The target is UPF0102 protein ENS81_13935 from a Planctomycetota bacterium.

Target sequence: MKLSAKARAAEDAAADFLRRRGYKIAQRNFATRLGEIDIVALDDAMVVFVEVKSRSADDFGAPEVAVDKAKRARLRRVAQLFLERHNLTDMPCRFDVIALTRAPSGEGWDIELFQDAF

Starting nanobody, numbered like the target sequentially from its first residue: QVQLQESGGGLVQAGGSLRLSCAVSGSISNIVSLGWYRQAPGKQREFVASILSRGITNYRDSVKGRFTISRDNAKNTVYLQMNSLKPEDTAVYYCNALKRNPNNPYRFREYWGQGTQVTVSS

Computed backbone of the complex, before any changes:
Amino acid sequence: MKLSAKARAAEDAAADFLRRRGYKIAQRNFATRLGEIDIVALDDAMVVFVEVKSRSADDFGAPEVAVDKAKRARLRRVAQLFLERHNLTDMPCRFDVIALTRAPSGEGWDIELFQDAF
Amino acid sequence: QVQLQESGGGLVQAGGSLRLSCAVSGSISNIVSLGWYRQAPGKQREFVASILSRGITNYRDSVKGRFTISRDNAKNTVYLQMNSLKPEDTAVYYCNALKRNPNNPYRFREYWGQGTQVTVSS
């Protein structure tokens, strides 16, 4: 499935943000029959599975990063597959959410990181 | 706020070198990353190089070994030394800063310069 230009821009910005925070990007768009993880990154010795959420400027003040219960379960299963495929099942892992809103100027992003969001 | 002013762009023949500068001013505390991006006509802006507050550098693969990012903290300036330039390096080069919110460590804002043109002739 192809990402829209807006969704690709937000995911690119999230990956770039993670690199600027010192994360290493292991993979983007890890897809299985069960679902897809937007970004898989390494924070030191921890595997970090990242959900990217973009918000329009019209969604100002909507901080919510909720991932519904069914999607959380699905993402945990996809993450387990990643860990097994890459022989990383002994490593600690977590799920983060990155929320991106276009900056008021229209250039760049306001970025909020929710570590260990689920 | 943070202001970024690029300089050093121009026209150069393939194989040549240029050094870009980005002067950083304004409210510069809590900048966690400085970097260079570029945009060629009709293309999306792309990452070139970054330098983190601790000195860790990152490069786009196509520029590794040819470009070097560095900074001078006394002058609040970040540099991009570009060697062995190729026509495909032709683009507007933008300086970028990522600043952490001083009151919320999980919030960040990007700042962009206006860009400087680099043209590499064959």
């Amino acid at each position: 499935m192809k990402l829209s230009a807006k969704a690709r821009a937000a995911e690119d910005a999230a990956a770039d943000f993670l690199r600027r925070r010192g994360y290493k990007i292991a993979q983007r768009n890890f897809a299985t029959r069960l679902g897809e993880i937007d970004i898989v990154a390494l924070d030191d010795a921890m595997v970090v599975f990242v959900e990217v959420k973009s918000r329009s400027a019209d969604d100002f003040g909507a901080p919510e990063v909720a991932v519904d219960k069914a999607k959380r379960a699905r993402l945990r299963r996809v993450a387990q597959l990643f860990l097994e495929r890459h022989n990383l099942t002994d490593m600690p892992c977590r799920f983060d959410v990155i929320a991106l809103t276009r900056a008021p100027s229209g250039e760049g992003w306001d970025i909020e990181l929710f570590q260990d969001a689920f | 706020q943070v202001q970024l002013q690029e300089s050093g762009g121009g026209l150069v023949q393939a194989g040549g070198s240029l050094r870009l500068s980005c002067a950083v001013s304004g409210s510069i505390s809590n900048i966690v990353s400085l970097g260079w991006y570029r945009q060629a006509p009709g293309k999306q802006r792309e990452f070139v190089a970054s330098i983190l507050s601790r000195g860790i550098t990152n490069y786009r693969d196509s520029v590794k070994g040819r470009f070097t990012i560095s900074r001078d903290n006394a002058k609040n300036t970040v540099y991009l030394q570009m060697n062995s330039l190729k026509p495909e390096d032709t683009a507007v080069y933008y300086c970028n800063a990522l600043k952490r919110n001083p009151n919320n460590p999980y919030r960040f804002r990007e700042y962009w310069g206006q860009g400087t043109q680099v043209t590499v002739s064959s």

All structures and binding outcomes given here were computed by a model; none was measured in the laboratory.

## Candidate 1: Y106R

Binding was evaluated for Y106R, which was predicted to help, and the substitution was carried forward. Position 106 lies in CDR3. The original tyrosine sat against target Q115, while its backbone hydrogen-bonded with the backbone of target L113. The arginine kept that backbone bond and rested on target L113 and F114 instead. Its long, partly aliphatic side chain may have suited these hydrophobic residues better.

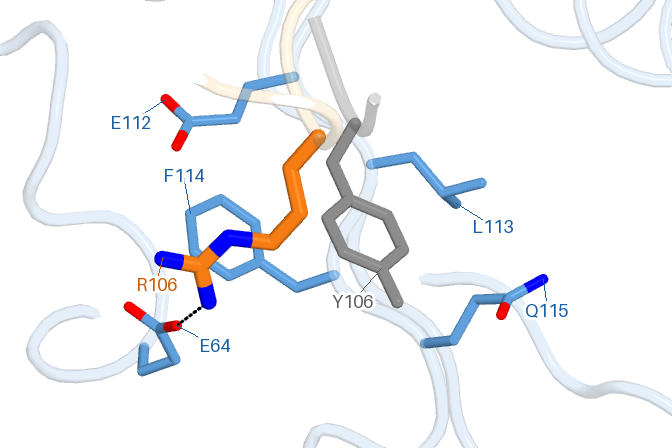
Close-up of Y106R, with the old side chain in gray, the new one in orange and target residues, including L113, F114 and Q115, in blue. Dashes in these pictures mark polar contacts in a single prediction; the text follows the consensus of the predictions, so the two can differ.

## Candidate 2: R106T

Mutant R106T was tested at the same CDR3 position; predicted binding to the target diminished, and R106 was retained. The threonine formed a hydrogen bond to target E112, and the backbone pairing with target L113 survived. What disappeared was the arginine's contact with the side chains of target L113 and F114. Threonine is probably too short to cover them, and the new polar bond did not make up the difference.

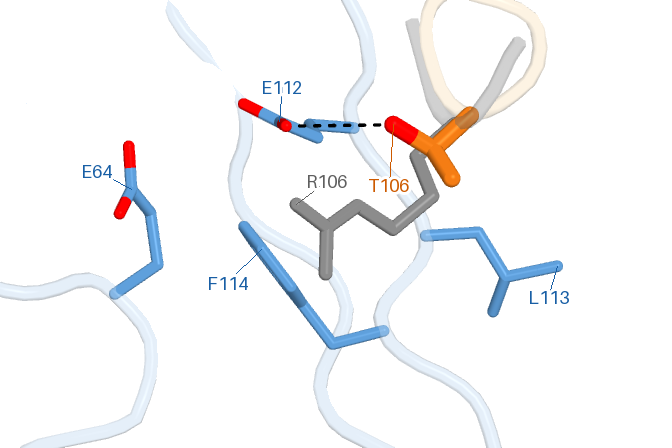
Close-up of R106T beside target residues E112, L113 and F114.

## Candidate 3: I56S, N58D, R107K

Following I56S, N58D and R107K, predicted binding to the target was enhanced, and all three substitutions joined the running best. In CDR2, residue 56 touched nothing on the target before or after, while D58 came only marginally within reach of target R19. In CDR3, R107 had contacted target F60 and E112 and formed a salt bridge with E112; K107 kept only a looser contact with E112. Elsewhere, the binder's framework Y37 gained a hydrogen bond to target R20. The contacts do not clearly explain the gain, and the three changes were not separated.

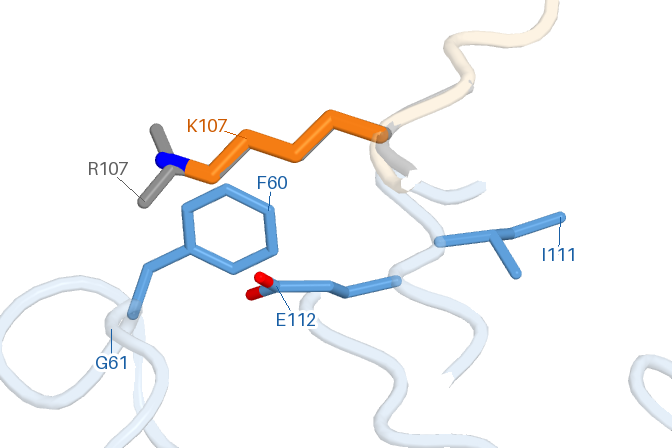
Close-up of R107K, with target residues F60, G61, I111 and E112.

## Candidate 4: R54G

R54G was checked in silico, and it looked like a severe binder downgrade, so R54 stayed. This CDR2 residue had no steady contact with the target, either as arginine or as glycine, so the interface itself does not account for the predicted loss. Glycine is the most flexible residue, and a loosened loop is one possible cause, though nothing in the contacts confirms it.

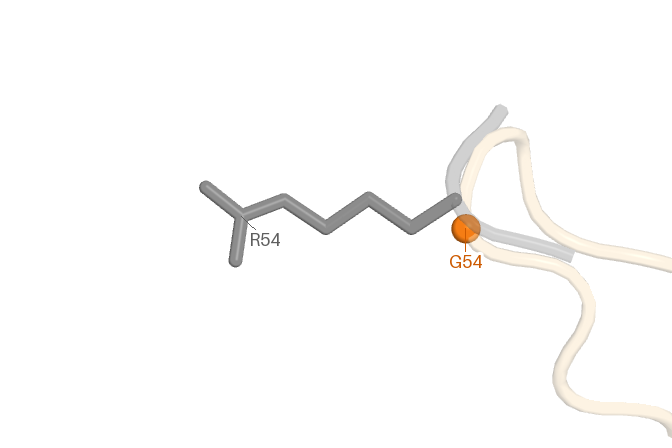
Close-up of R54G, where no target residue is close enough to be drawn.

## Candidate 5: L52V, L98R, R100T

With L52V, L98R and R100T, the binder was predicted to rank far below the running best, which was left unchanged. L52 in CDR2 had lain against target R20, and V52 lost that contact. L98 in CDR3 had covered target F17 and R20; R98 still touched F17 and formed a salt bridge with target D16. R100, a positive charge near target R21, became a threonine without steady contact. The whole binder also shifted, and S33, Y37 and N96 all lost their contacts with target R20. The new salt bridge evidently did not compensate, but the damage cannot be assigned to one substitution.

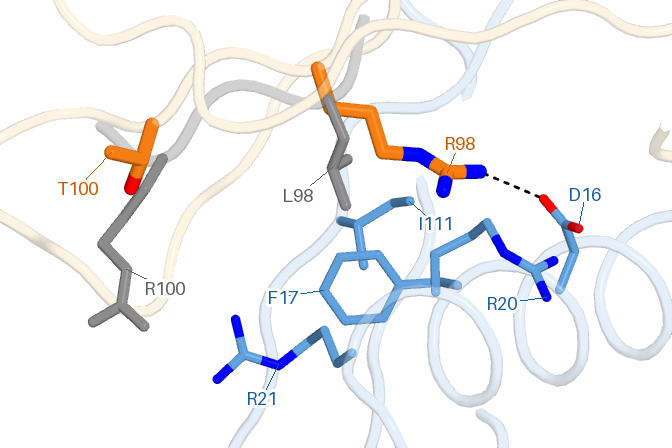
Close-up of L98R and R100T near target residues D16, F17, R20 and R21.

## Candidate 6: S33G, L52Y, D58E

Binding was evaluated for S33G, L52Y and D58E, which together were predicted to hurt it; none was adopted. In CDR1, S33 had rested on target R20, and G33 lost that contact, plausibly because glycine has no side chain to offer. In CDR2, Y52 stayed against R20 and its side chain added a hydrogen bond to the backbone of target R19. E58 remained at the margin of R19, much as D58 had been. The lost contact at 33 is the only visible deficit, though the trio was not taken apart here.

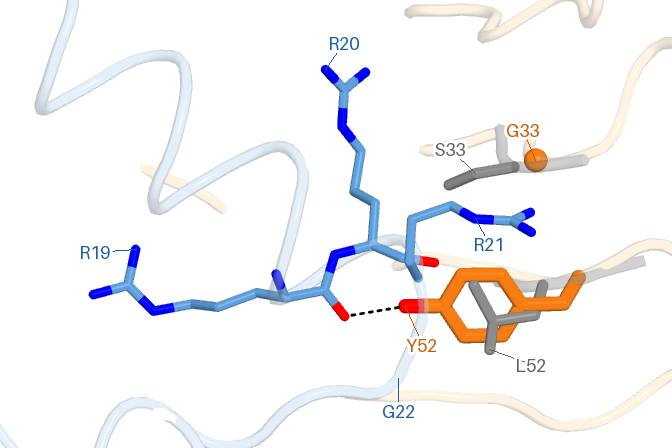
Close-up of L52Y and S33G, with target residues R19, R20, R21 and G22.

## Candidate 7: S33A, L52T, F108Y

Mutant S33A, L52T, F108Y was modelled next; predicted binding to the target was essentially preserved, and the running best stayed as it was. A33 kept the CDR1 contact with target R20, whereas T52 in CDR2 touched R20 only lightly. In CDR3, Y108 held the position of F108 against target F17 and R21, retained the backbone pairing with target I111, and added a side-chain hydrogen bond to R21. Tyrosine keeps the aromatic ring, which may be why it was tolerated.

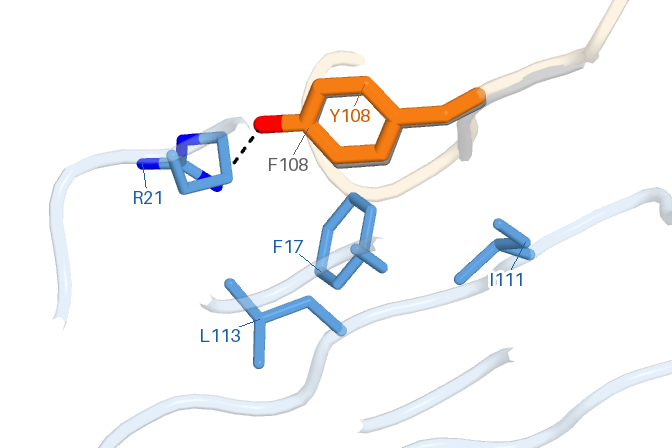
Close-up of F108Y against target residues F17, R21, I111 and L113.

## Candidate 8: R100Y, F108D, E110Q

Following R100Y, F108D and E110Q, predicted binding to the target was greatly reduced, and the running best was kept. The model could not place this variant reliably, so only the lost contacts can be discussed. F108 had covered target F17 and R21. E110, also in CDR3, had formed a salt bridge with target R20, and its side chain had hydrogen-bonded to the backbone of target W109. Glutamine carries no charge and could not restore that salt bridge, but any of the three changes may have contributed.

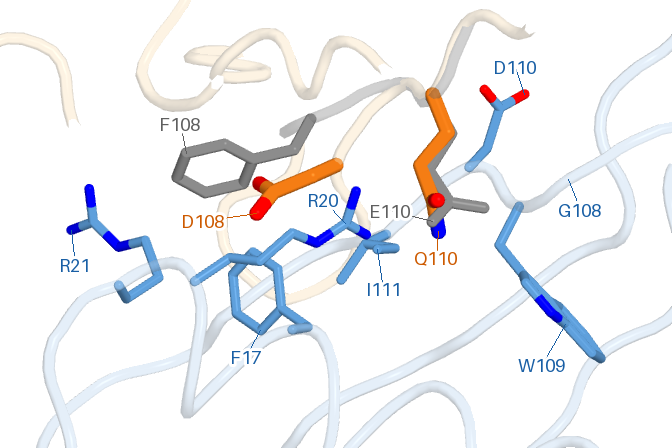
Close-up of F108D and E110Q, laid onto the earlier design's pose, with target residues including F17, R20, R21 and W109.

## Candidate 9: R100D, R106V, E110I

R100D, R106V and E110I were checked in silico, and the combination looked like a major binder downgrade; it was set aside. Again no dependable placement emerged. At stake were R106's contacts with target E112, L113 and F114, and E110's salt bridge with target R20 and its contacts with G108 and W109. Isoleucine is uncharged and nonpolar, so it could not replace E110's polar interactions. The separate effects of the three CDR3 changes remain unknown.

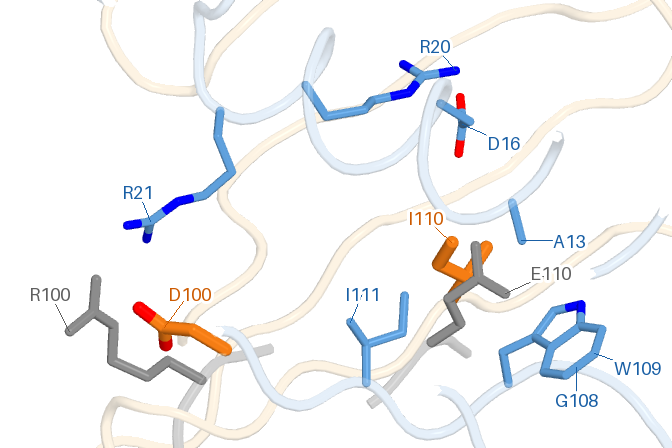
Close-up of E110I and R100D, with target residues including D16, R20, R21 and W109.

## Candidate 10: S33T, F108G, E110D

With S33T, F108G and E110D, the binder was predicted to rank far below the running best, which remained in place. The modelled position was too uncertain for new contacts to be read. In the running best, S33 rested on target R20, F108 covered target F17 and R21, and E110 bridged to R20. Glycine at 108 would remove the aromatic side chain altogether, a likely cost. Aspartate keeps the charge of E110 on a shorter side chain, and its own effect was not isolated.

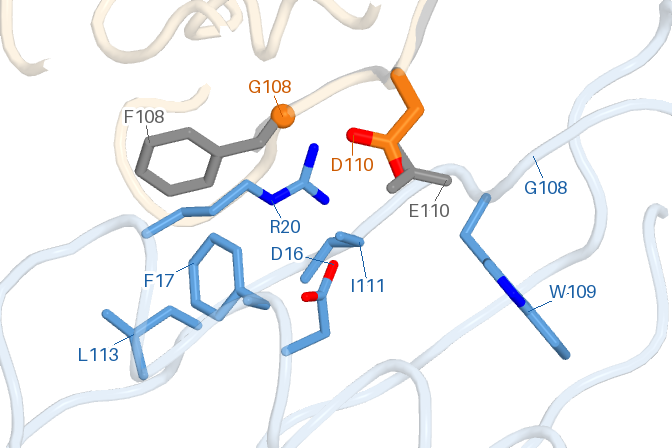
Close-up of F108G and E110D, laid onto the earlier design's pose, with target residues including F17, R20, W109 and I111.

## Candidate 11: S33A

Binding was evaluated for S33A alone, which was predicted neither to help nor to hurt it; S33 was kept. The CDR1 residue lay against target R20 in both versions. The serine hydroxyl had made no recorded hydrogen bond to the target, so its removal probably cost little.

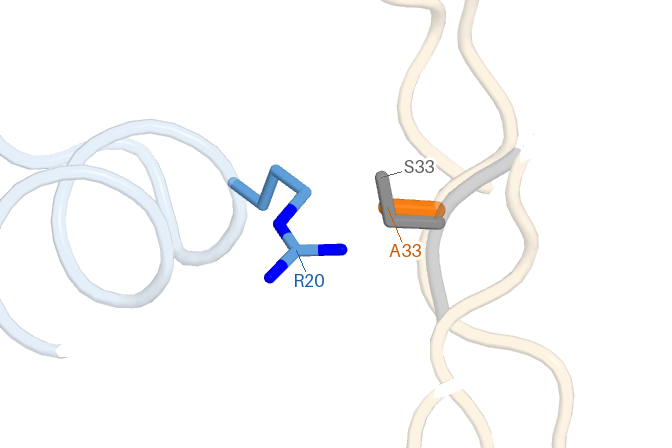
Close-up of S33A beside target residue R20.

## Candidate 12: S33T, L52Y, R106H

Mutant S33T, L52Y, R106H followed; predicted binding to the target was about the same, and the running best did not change. T33 and Y52 both remained against target R20, and the tyrosine's side chain again hydrogen-bonded to the backbone of target R19. In CDR3, H106 kept contact with target E112 and F114, gained a hydrogen bond to E112 and preserved the backbone pairing with target L113. Histidine appears able to do much of the arginine's work here, though compensation among the three changes cannot be excluded.

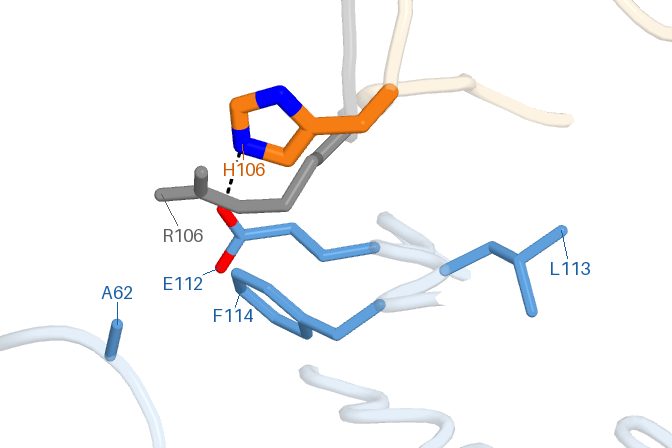
Close-up of R106H, with target residues A62, E112, L113 and F114.

## Candidate 13: S33D, F108A, E110N

Following S33D, F108A and E110N, predicted binding to the target was sharply reduced, and the running best stood. The model settled on no trustworthy arrangement. The substitutions affected the contact of S33 with target R20, the cover F108 gave target F17 and R21, and the salt bridge from E110 to R20. Alanine is much smaller than phenylalanine and probably left F17 and R21 less covered, but the three effects were not resolved.

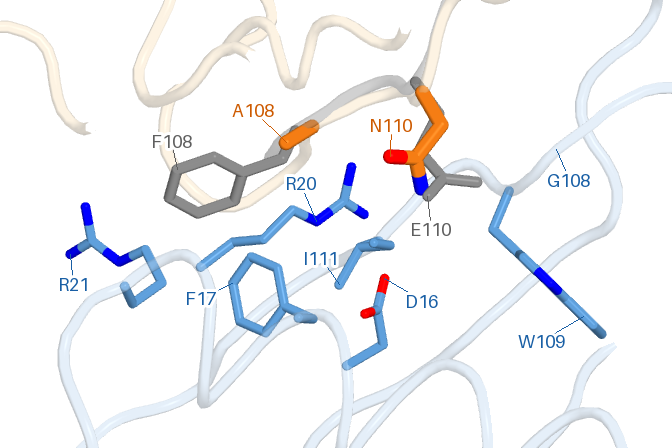
Close-up of F108A and E110N, laid onto the earlier design's pose, with target residues including F17, R20, R21 and W109.

## Candidate 14: L98E, R106A, R109K

L98E, R106A and R109K were checked in silico, and the set looked like a drastic binder downgrade, so it was not adopted. All three positions are in CDR3. L98 had covered target F17 and R20, R106 had contacted E112, L113 and F114, and R109 had touched target P104 while forming a salt bridge with D110. The variant's position was unreliable. Glutamate is a poor substitute for leucine against the aromatic F17, which may have contributed, but no single change can be blamed.

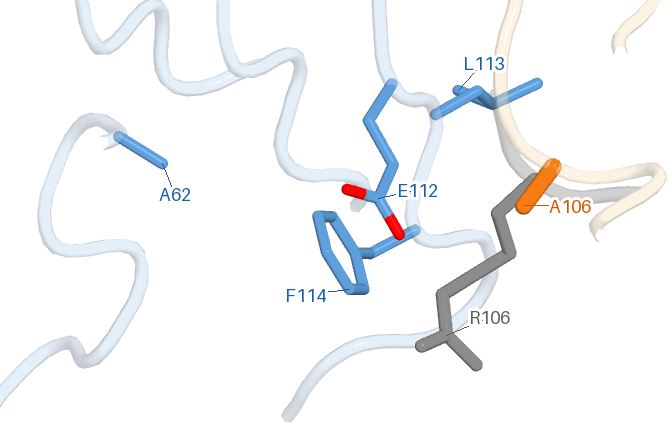
Close-up of R106A, with target residues A62, E112, L113 and F114.

## Candidate 15: S33Y, L98S, R109K

With S33Y, L98S and R109K, the binder was predicted to rank far below the running best, which was retained. No new contacts could be read with confidence. The substitutions replaced a small CDR1 residue beside target R20, the leucine over target F17 and R20, and the arginine paired with target D110. Serine is smaller and more polar than leucine, so cover over F17 was probably lost, although Y33 may also have played a part.

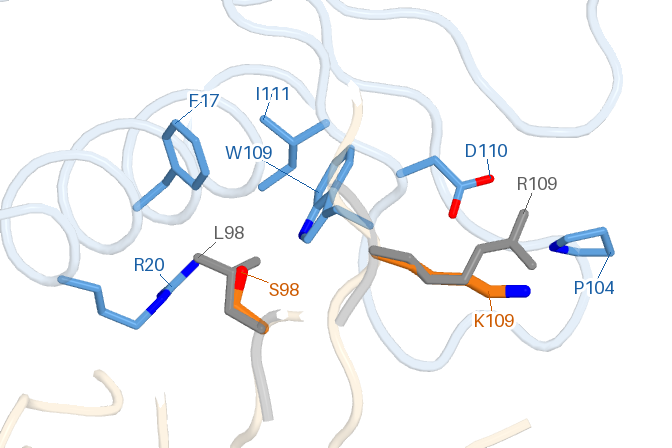
Close-up of R109K and L98S, with target residues including F17, R20, P104 and D110.

## Candidate 16: F108Y

Binding was evaluated for F108Y by itself, which was predicted to leave it about the same; F108 was kept. Y108 still rested on target F17 and R21, and its backbone still paired with that of target I111. The added side-chain hydrogen bond to R21 brought no visible advantage. The aromatic ring, common to both residues, is probably what matters more.

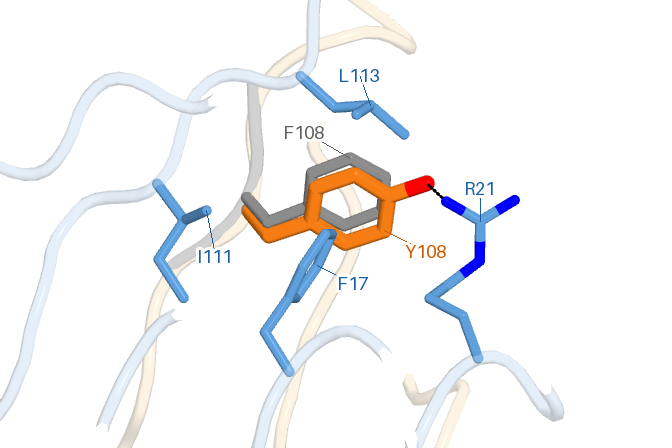
Close-up of F108Y, with target residues F17, R21, I111 and L113.

## Candidate 17: L52F, R106G, F108M

Mutant L52F, R106G, F108M was then modelled; predicted binding to the target diminished severely, and the running best was unchanged. Its placement could not be trusted. The positions concerned had contacted target R20 (L52), E112, L113 and F114 (R106), and F17 and R21 (F108). Glycine at 106 would remove every side-chain contact there, a plausible part of the loss, but the larger F52 and the non-aromatic M108 were changed at the same time.

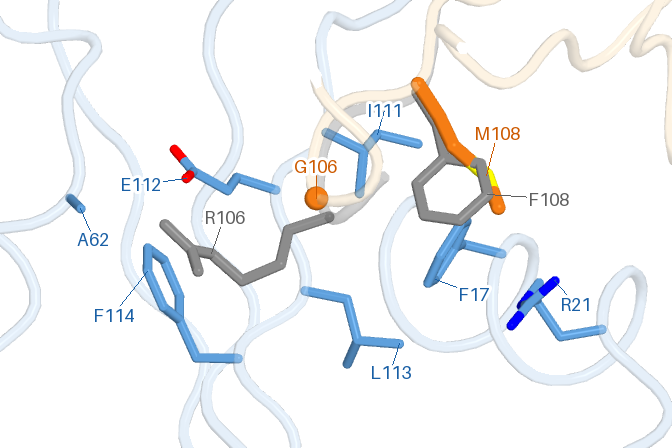
Close-up of F108M and R106G, laid onto the earlier design's pose, with target residues including F17, R21, E112 and F114.

## Candidate 18: S33A, R100Q, R109K

Following S33A, R100Q and R109K, predicted binding to the target was enhanced, and the trio was carried forward. A33 kept its contact with target R20. In CDR3, Q100 lightly touched target R21, where R100 had placed a like charge, and K109 held the salt bridge with target D110 while giving up contact with P104. Framework Y37 lost its hydrogen bond to R20. Relief of charge repulsion at R21 is a reasonable explanation. S33A alone had been neutral, so the gain probably came from R100Q, R109K or the combination.

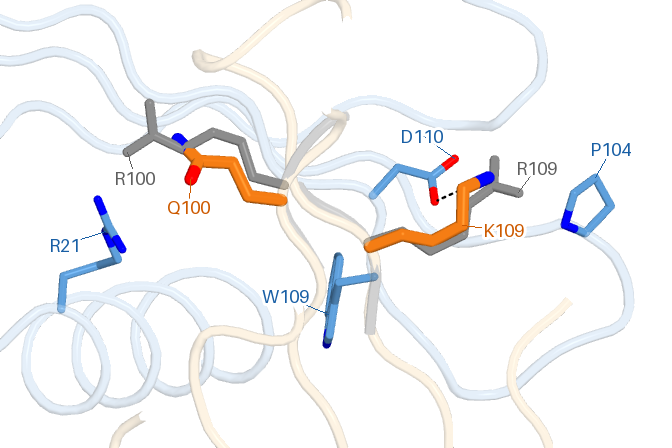
Close-up of R109K and R100Q, with target residues R21, P104, W109 and D110.

## Candidate 19: R106Y

R106Y was checked in silico against the new running best, and it looked like a binder downgrade; R106 remained. The tyrosine kept the backbone pairing with target L113 and contacted L113 and Q115. It lost the arginine's salt bridge with target E112 and its contact with F114. Tyrosine cannot supply the positive charge that E112 favors, which probably explains part of the loss.

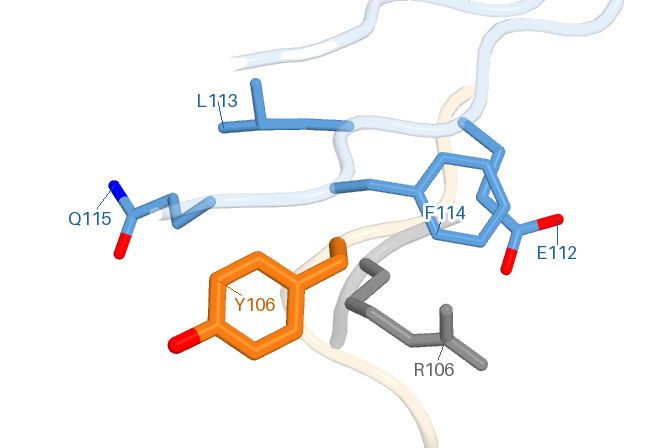
Close-up of R106Y, with target residues E112, L113, F114 and Q115.

## The best design and what the target favors

The overall best was candidate 18, predicted to bind far better than the starting nanobody. It carries S33A, I56S, N58D, R100Q, Y106R, R107K and R109K.

Final sequence: QVQLQESGGGLVQAGGSLRLSCAVSGSISNIVALGWYRQAPGKQREFVASILSRGSTDYRDSVKGRFTISRDNAKNTVYLQMNSLKPEDTAVYYCNALKQNPNNPRKFKEYWGQGTQVTVSS

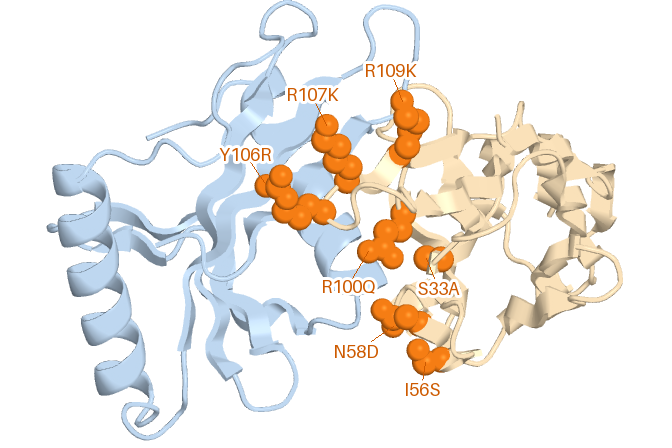
The whole final complex, with the target in pale blue, the binder in pale orange and the side chains that differ from the start as orange spheres.

The predictions favor a CDR3 that lies along target residues W109 to F114 while also covering F17, R20 and R21. At binder position 106, they favor a long, positively charged side chain that reaches E112 and F114. Threonine and tyrosine were each worse alone, while histidine was tolerated within a trio. At 108 they favor an aromatic residue: phenylalanine and tyrosine were equivalent, and every set with a non-aromatic residue there failed badly.

E110 is best kept for its salt bridge with R20 and its bonds to W109, and L98 for its cover over F17 and R20. Every set that changed either did far worse, though neither was tested alone. At 109, a positive charge paired with D110 is favored, and lysine sufficed in the best design. At 100, near R21, neutral glutamine is preferred to arginine, with the doubt that it arrived alongside R109K.

Around R20, position 33 accepts a small side chain such as serine, alanine or, within a trio, threonine; glycine appeared only in a weaker set. L52 is a sound choice, with tyrosine and threonine tolerated in combination. R54 should stay, even though its value does not show in the contacts. Above all, the predictions advise against stripping side chains from 106 or 108, or giving up the charge at 110.